# Tuning a minibinder against a flavin reductase-like protein

The target is a flavin reductase-like domain-containing protein from Pseudonocardiaceae.

Target sequence: MDRTGERFRRTASRFPTGVTVLSTVVDGQPHGMTVNAFTSVSVDPLMILVSVNHDSRTYRHISSSAVFAVTMLSAGQEGVARAFADPKRPSGARSFVDIPWRAAPYTGCPILPEGVGYFDCVLDRIHPVGDHAVLIGAVRAFDVLTGRPPLLFLHSEFTEPGRPSPKGKQR

Starting minibinder: SESEEIRELLRMLRRALRRDERRLRRVRGGPGGGSAAAEARARALEIRAYVLRRRARRLEEMSPEEKRMLREILRWILAQ

Nothing here is measured in a lab: every structure and outcome is a computational prediction.

## The face of helices 2 and 3

The first candidate changes the binder's Arg54 to Ala, Glu65 to Ser and Ile73 to Val. Originally, Arg54 forms a salt bridge with target Asp124, while Glu65 and Ile73 rest on target Pro128 and Ser63. The variant's predicted binding falls far short of its parent's, the starting design. No reliable pose emerges, perhaps because three contacting side chains shrink at once.

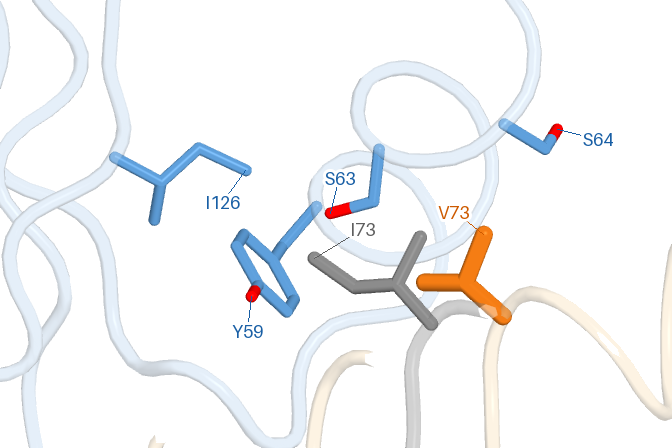
Ile73 to Val near target Ser63 and Ile126, with the old side chain gray, the new one orange and target residues blue. Dashes in these pictures mark polar contacts in a single prediction; only those that persist from model to model count as bonds in the text.

Next come Arg43 to Trp, Val51 to Trp and Trp76 to Glu. Arg43 touches target Tyr106 and hydrogen-bonds to its backbone, Val51 meets target Ala66, and Trp76 lies against target Arg60. Modeling suggests a large loss of affinity. Again the placement is uncertain; crowding by the new tryptophans is one possibility.

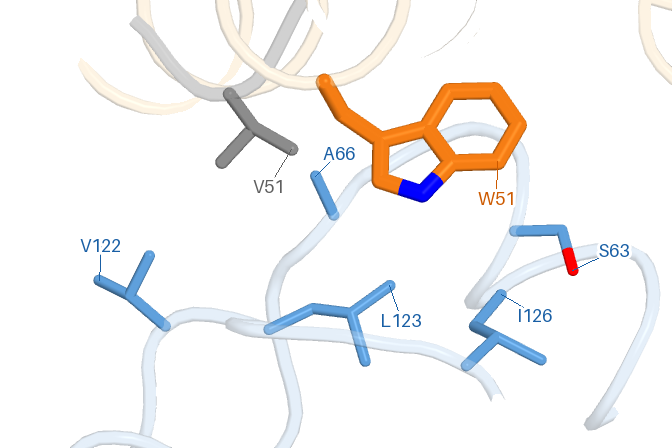
Val51 to Trp, with target Ala66, Val122 and Leu123.

The third candidate makes Gly33 to Ala, Ala40 to Gln and Arg55 to Trp. Only Arg55 has a steady contact, a hydrogen bond to the backbone of target Ser63. We'd expect stronger binding than the parent's, and this becomes the new parent. Trp55 nestles against target Leu123 and Ile126 and hydrogen-bonds to the Asp124 backbone. An indole suits this spot, offering both a nonpolar face and a hydrogen-bond donor, though the other mutations may contribute indirectly.

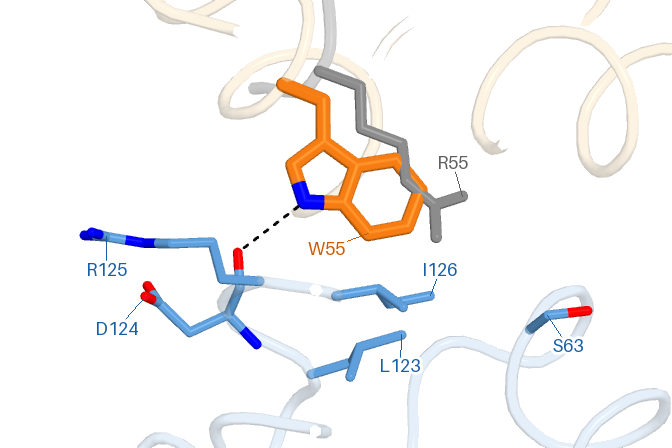
Arg55 to Trp, with target Leu123, Asp124 and Ile126.

## Along helix 3

Glu66 to Leu and Met69 to Phe alter two residues touching target Pro128. Glu66 also hydrogen-bonds to target His127, and Met69 meets target Ile126. The pair is predicted to weaken binding sharply. Leu66 keeps Pro128 but cannot make the hydrogen bond, Phe69 trades Ile126 for target His54, and binder Tyr50 leaves target Val122. Any of these losses could matter.

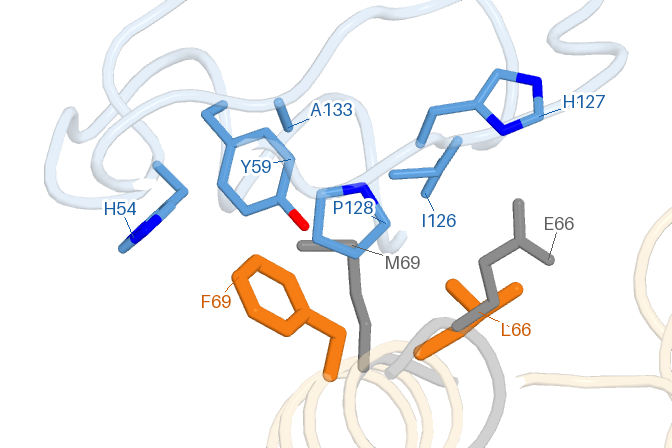
Met69 to Phe and Glu66 to Leu, with target His54, Ile126, His127 and Pro128.

Another candidate pairs Met69 to Leu, at that same Ile126 and Pro128 patch, with Ile77 to Glu, where the isoleucine covers target Ser64. In the model, it badly underperforms the parent. Leu69 keeps both partners and Glu77 adds a hydrogen bond to Ser64, so the contacts offer little explanation. Partly burying a charge may be costly.

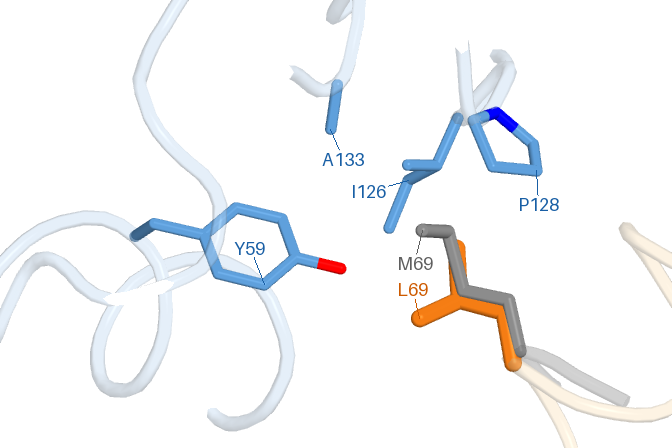
Met69 to Leu, with target Ile126 and Pro128.

Ile77 to Ala revisits the Ser64 contact, alongside Gln40 to Phe and Arg43 to Lys. Gln40 has no steady partner, and Arg43 bonds to the backbone of target Tyr106. Modeling suggests the binder loses affinity. Lys43 preserves that bond and Phe40 reaches target Gly108, but Ala77 only grazes Ser64. Losing isoleucine's bulk may hurt, even though binder Trp76 picks up Ser64.

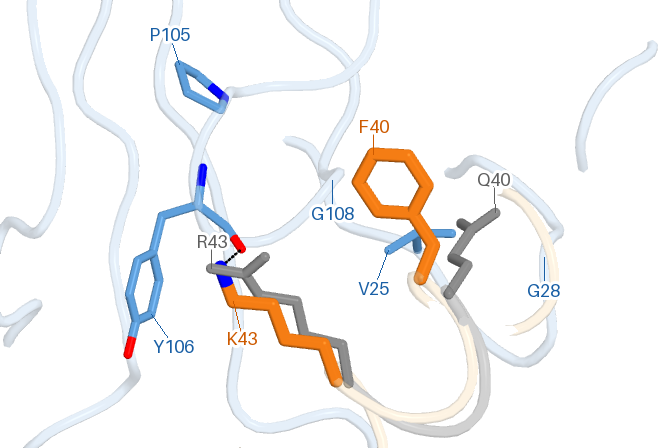
Arg43 to Lys and Gln40 to Phe, with target Tyr106 and Gly108.

## The middle of helix 2

Now Ile47 goes to Phe, Arg54 to Tyr and Arg58 to Thr. Ile47 sits among target Val67, Tyr106 and Val122. Both arginines form salt bridges with target Asp124, and Arg58 also bonds to its backbone and lies against target Arg125. We'd expect far weaker binding than the parent's. The binder adopts a different pose, with Tyr54 on target Pro100. Removing both salt bridges while enlarging residue 47 probably undermines the original fit.

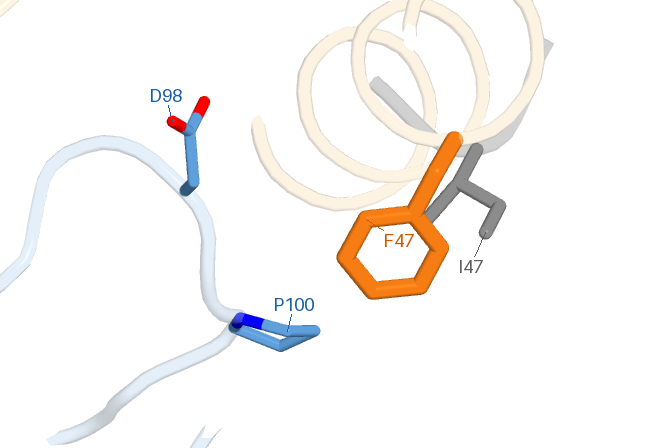
Ile47 to Phe near target Asp98 and Pro100, with the old binder overlaid on the new pose.

The next mutations are Arg48 to Met, Tyr50 to Phe and Gln80 to Val. Arg48 hydrogen-bonds to the backbone of target Ser64, Tyr50 leans on target Val122, and Gln80 brushes Ser64. Together they weaken predicted binding substantially. Met48 lies along target Ser64, Ser65 and Ala66 without the hydrogen bond, Phe50 and Val80 lack steady contacts, and binder Trp55 loses target Leu123. Nonpolar contact seems a poor substitute for arginine's bond here.

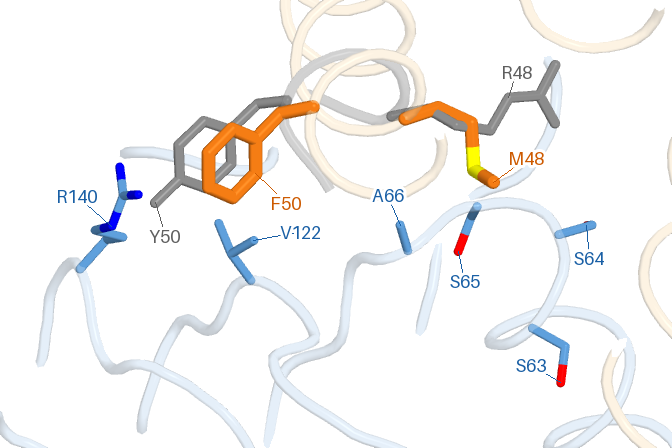
Arg48 to Met and Tyr50 to Phe, with target Ser64, Ala66 and Val122.

## The two ends of helix 3

Glu65 to Ala shortens a side chain resting on target Pro128, while Gln80 to Met replaces the terminal residue skimming target Ser64. The variant's computed binding parallels the parent's, and the parent stays. Ala65 hardly reaches Pro128, and Met80 only brushes target Val26, Asp27 and Ser64. Both positions appear peripheral.

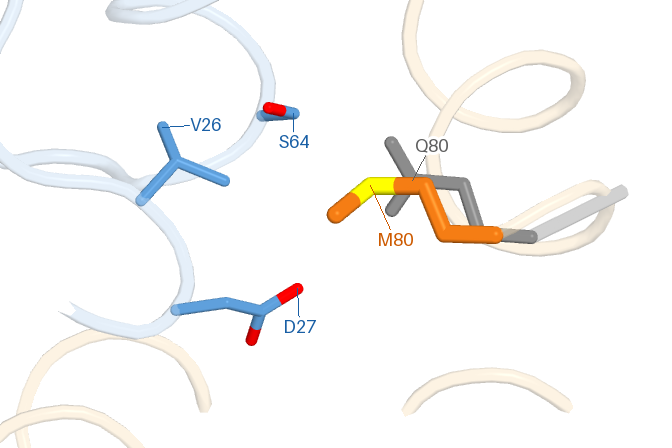
Gln80 to Met, with target Val26, Asp27 and Ser64.

At the same Pro128 and Ser64 contacts, another candidate tries Glu65 to Gln and Gln80 to Ile. Modeling suggests a loss of affinity. Gln65 still touches Pro128, while Ile80 has no steady partner. Such small contact changes don't readily explain the drop.

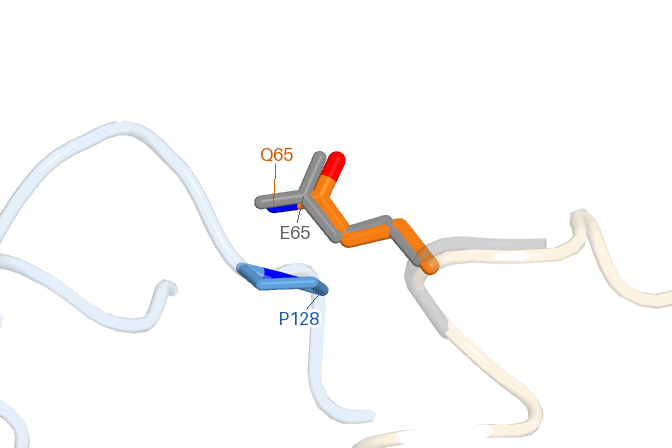
Glu65 to Gln beside target Pro128.

Ala16 to Ile changes a helix 1 residue with no steady target contact, and Gln80 to Glu puts a charge where glutamine grazes target Ser64. We'd expect binding to be stronger, and this candidate takes over as parent. Ile16 still lacks a target partner and Glu80 just skims Ser64, but binder Trp76 now also meets target Tyr59. The benefit may be indirect, and neither mutation can be credited alone.

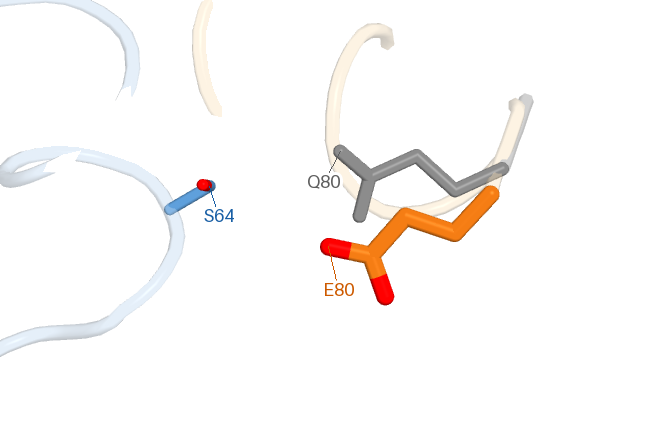
Gln80 to Glu beside target Ser64.

Arg58 to Val and Glu66 to Tyr follow. Arg58 holds target Asp124 by side chain and backbone, while Glu66 bonds to target His127 and touches Pro128. The combination greatly weakens modeled binding. Val58 has no steady contact, Tyr66 shifts to target Ile126, and binder Tyr50 loses target Val122. New backbone hydrogen bonds from Tyr66 and binder Arg54 apparently cannot replace what is lost.

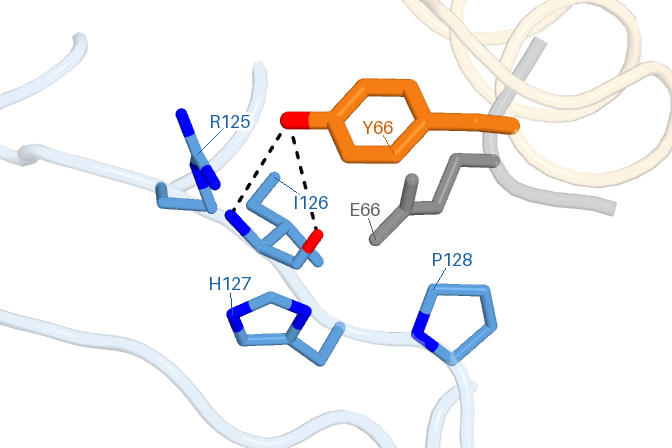
Glu66 to Tyr, with target Ile126, His127 and Pro128.

Glu65 to Ala returns, now with Ser3 to Glu and Glu39 to Leu. Of these, only Glu65 steadily touches the target, at Pro128. Predicted binding matches the parent's, so the mutations aren't kept. Glu3 and Leu39 find no partners, and Ala65 again nearly loses Pro128, further suggesting that this contact is dispensable.

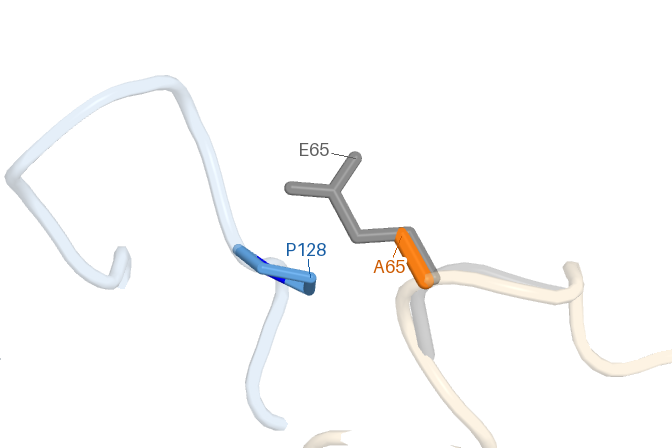
Glu65 to Ala beside target Pro128.

## The target's strand and neighboring helix

Tyr50 to Ile and Arg54 to Tyr replace the residues that touch target Val122 and form a salt bridge with target Asp124, respectively. Modeling suggests affinity declines. Ile50 loses Val122, and although Tyr54 hydrogen-bonds to Asp124, binder Arg58 gives up both its salt bridge and its backbone bond there. Asp124 seems to favor charged partners.

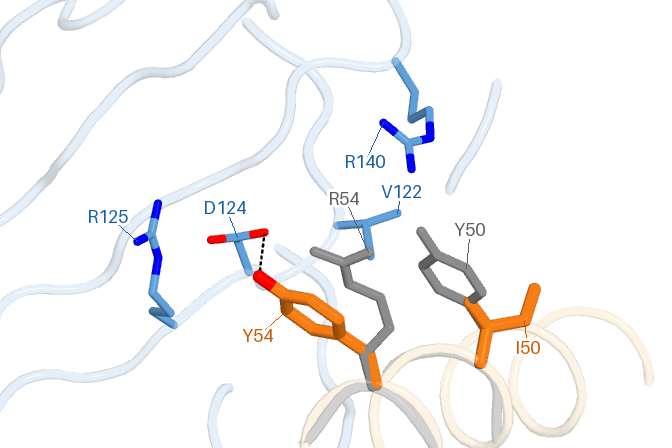
Arg54 to Tyr and Tyr50 to Ile, with target Val122 and Asp124.

On helix 3, Met69 goes to Trp and Trp76 to Asp. Met69 covers target Ile126 and Pro128, and Trp76 lies on target Tyr59 and Arg60. We'd expect weaker binding than the parent's. Trp69 reaches target His54, Tyr59, Pro128 and Ala133 but loses Ile126, while Asp76 forms a salt bridge with Arg60. That ion pair may be worth less than tryptophan's broad face.

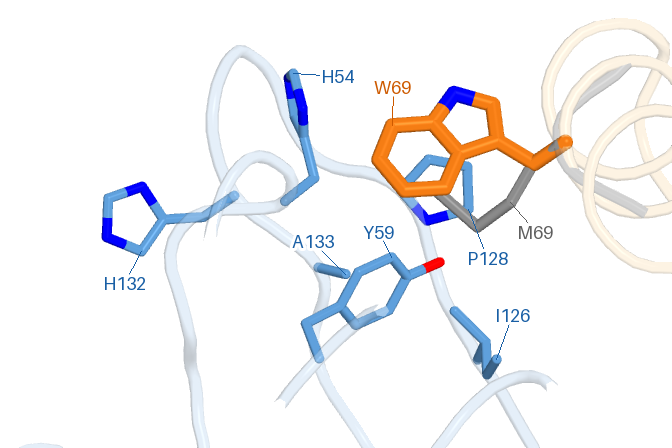
Met69 to Trp, with target His54, Tyr59, Ile126, Pro128 and Ala133.

Back on helix 2 come Ile47 to Val, Tyr50 to Phe and Arg58 to Glu. Ile47 touches target Val67, Tyr106, Thr107 and Val122; Tyr50 shares Val122; and Arg58 grips target Asp124 close to the like-charged Arg125. These mutations are predicted to weaken binding. Val47 keeps only Val67 and Val122, Phe50 loses its contact, and Glu58 pairs with Arg125 instead of Asp124. Relieving the repulsion apparently doesn't cover the losses.

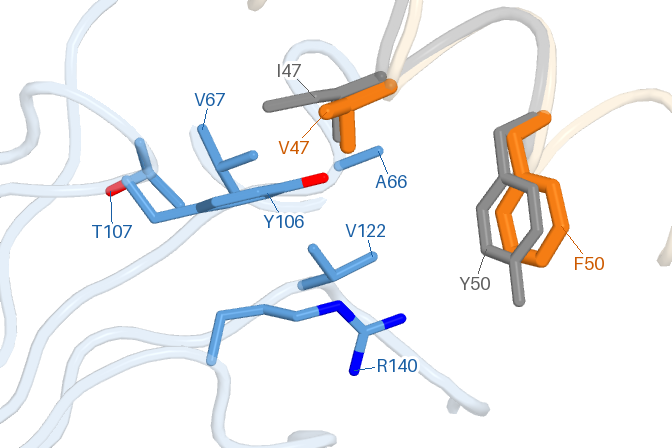
Ile47 to Val and Tyr50 to Phe, with target Val67, Tyr106, Thr107 and Val122.

Another candidate combines Arg48 to Thr, Glu65 to Gln and Glu80 to Leu. Arg48 bonds to the backbone of target Ser64 and touches Ala66, Glu65 rests on target Pro128, and Glu80 grazes Ser64. Its computed binding trails the parent's by a wide margin. Thr48 bonds to the target's Ser65 backbone instead, Gln65 keeps Pro128, Leu80 has no steady partner, and binder Ile47 loses target Thr107. Arginine's reach may matter, though no candidate isolates it.

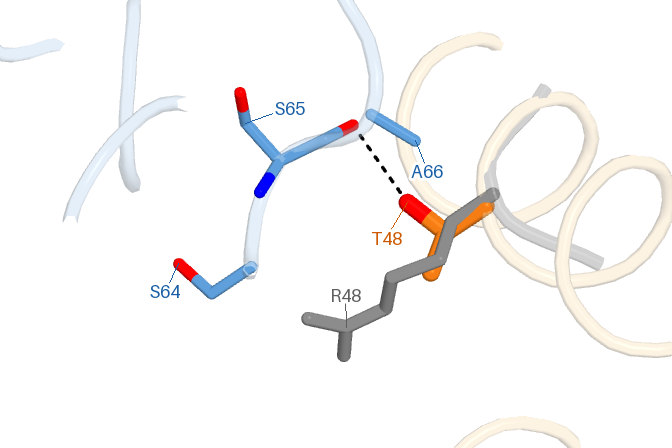
Arg48 to Thr, with target Ser64, Ser65 and Ala66.

## What this target wants

The best design carries Ala16 to Ile, Gly33 to Ala, Ala40 to Gln, Arg55 to Trp and Gln80 to Glu. It has a confidently modeled interface and far better predicted binding than the start.

Final minibinder: SESEEIRELLRMLRRILRRDERRLRRVRGGPGAGSAAAEQRARALEIRAYVLRRWARRLEEMSPEEKRMLREILRWILAE

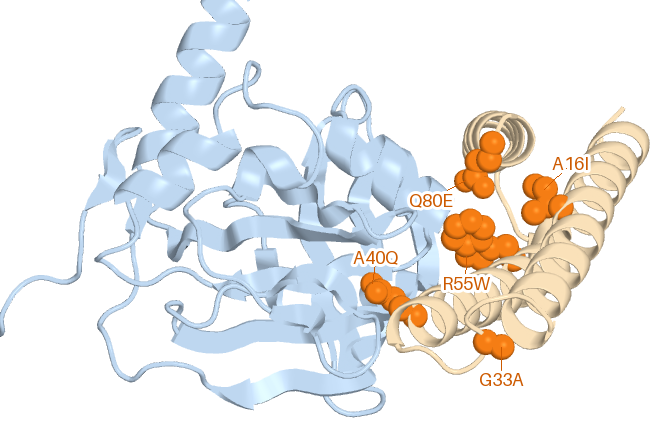
The final complex, with the target pale blue, the binder pale orange and side chains that differ from the start as orange spheres.

Because mutations always come in groups, single-position preferences are inferences. On binder helix 2, the predictions favor arginines at 54 and 58 for target Asp124, and tryptophan at 55 over target Leu123 and Ile126. Ile47 and Tyr50 supply nonpolar contact around target Val122, while the long donors Arg43 and Arg48 reach the target backbone at Tyr106 and Ser64.

On helix 3, the predictions favor Glu66 as a polar partner for target His127, flexible Met69 on target Ile126 and Pro128, aromatic Trp76 on target Tyr59 and Arg60, and isoleucines at 73 and 77 against target Ser63 and Ser64. Position 65 appears to tolerate alanine.

The models argue against removing the Asp124 salt bridges, shrinking the contacting isoleucines, or putting acids at 76 and 77. A new hydrogen bond or salt bridge is no guarantee of better predicted binding when it displaces a contact that already fits.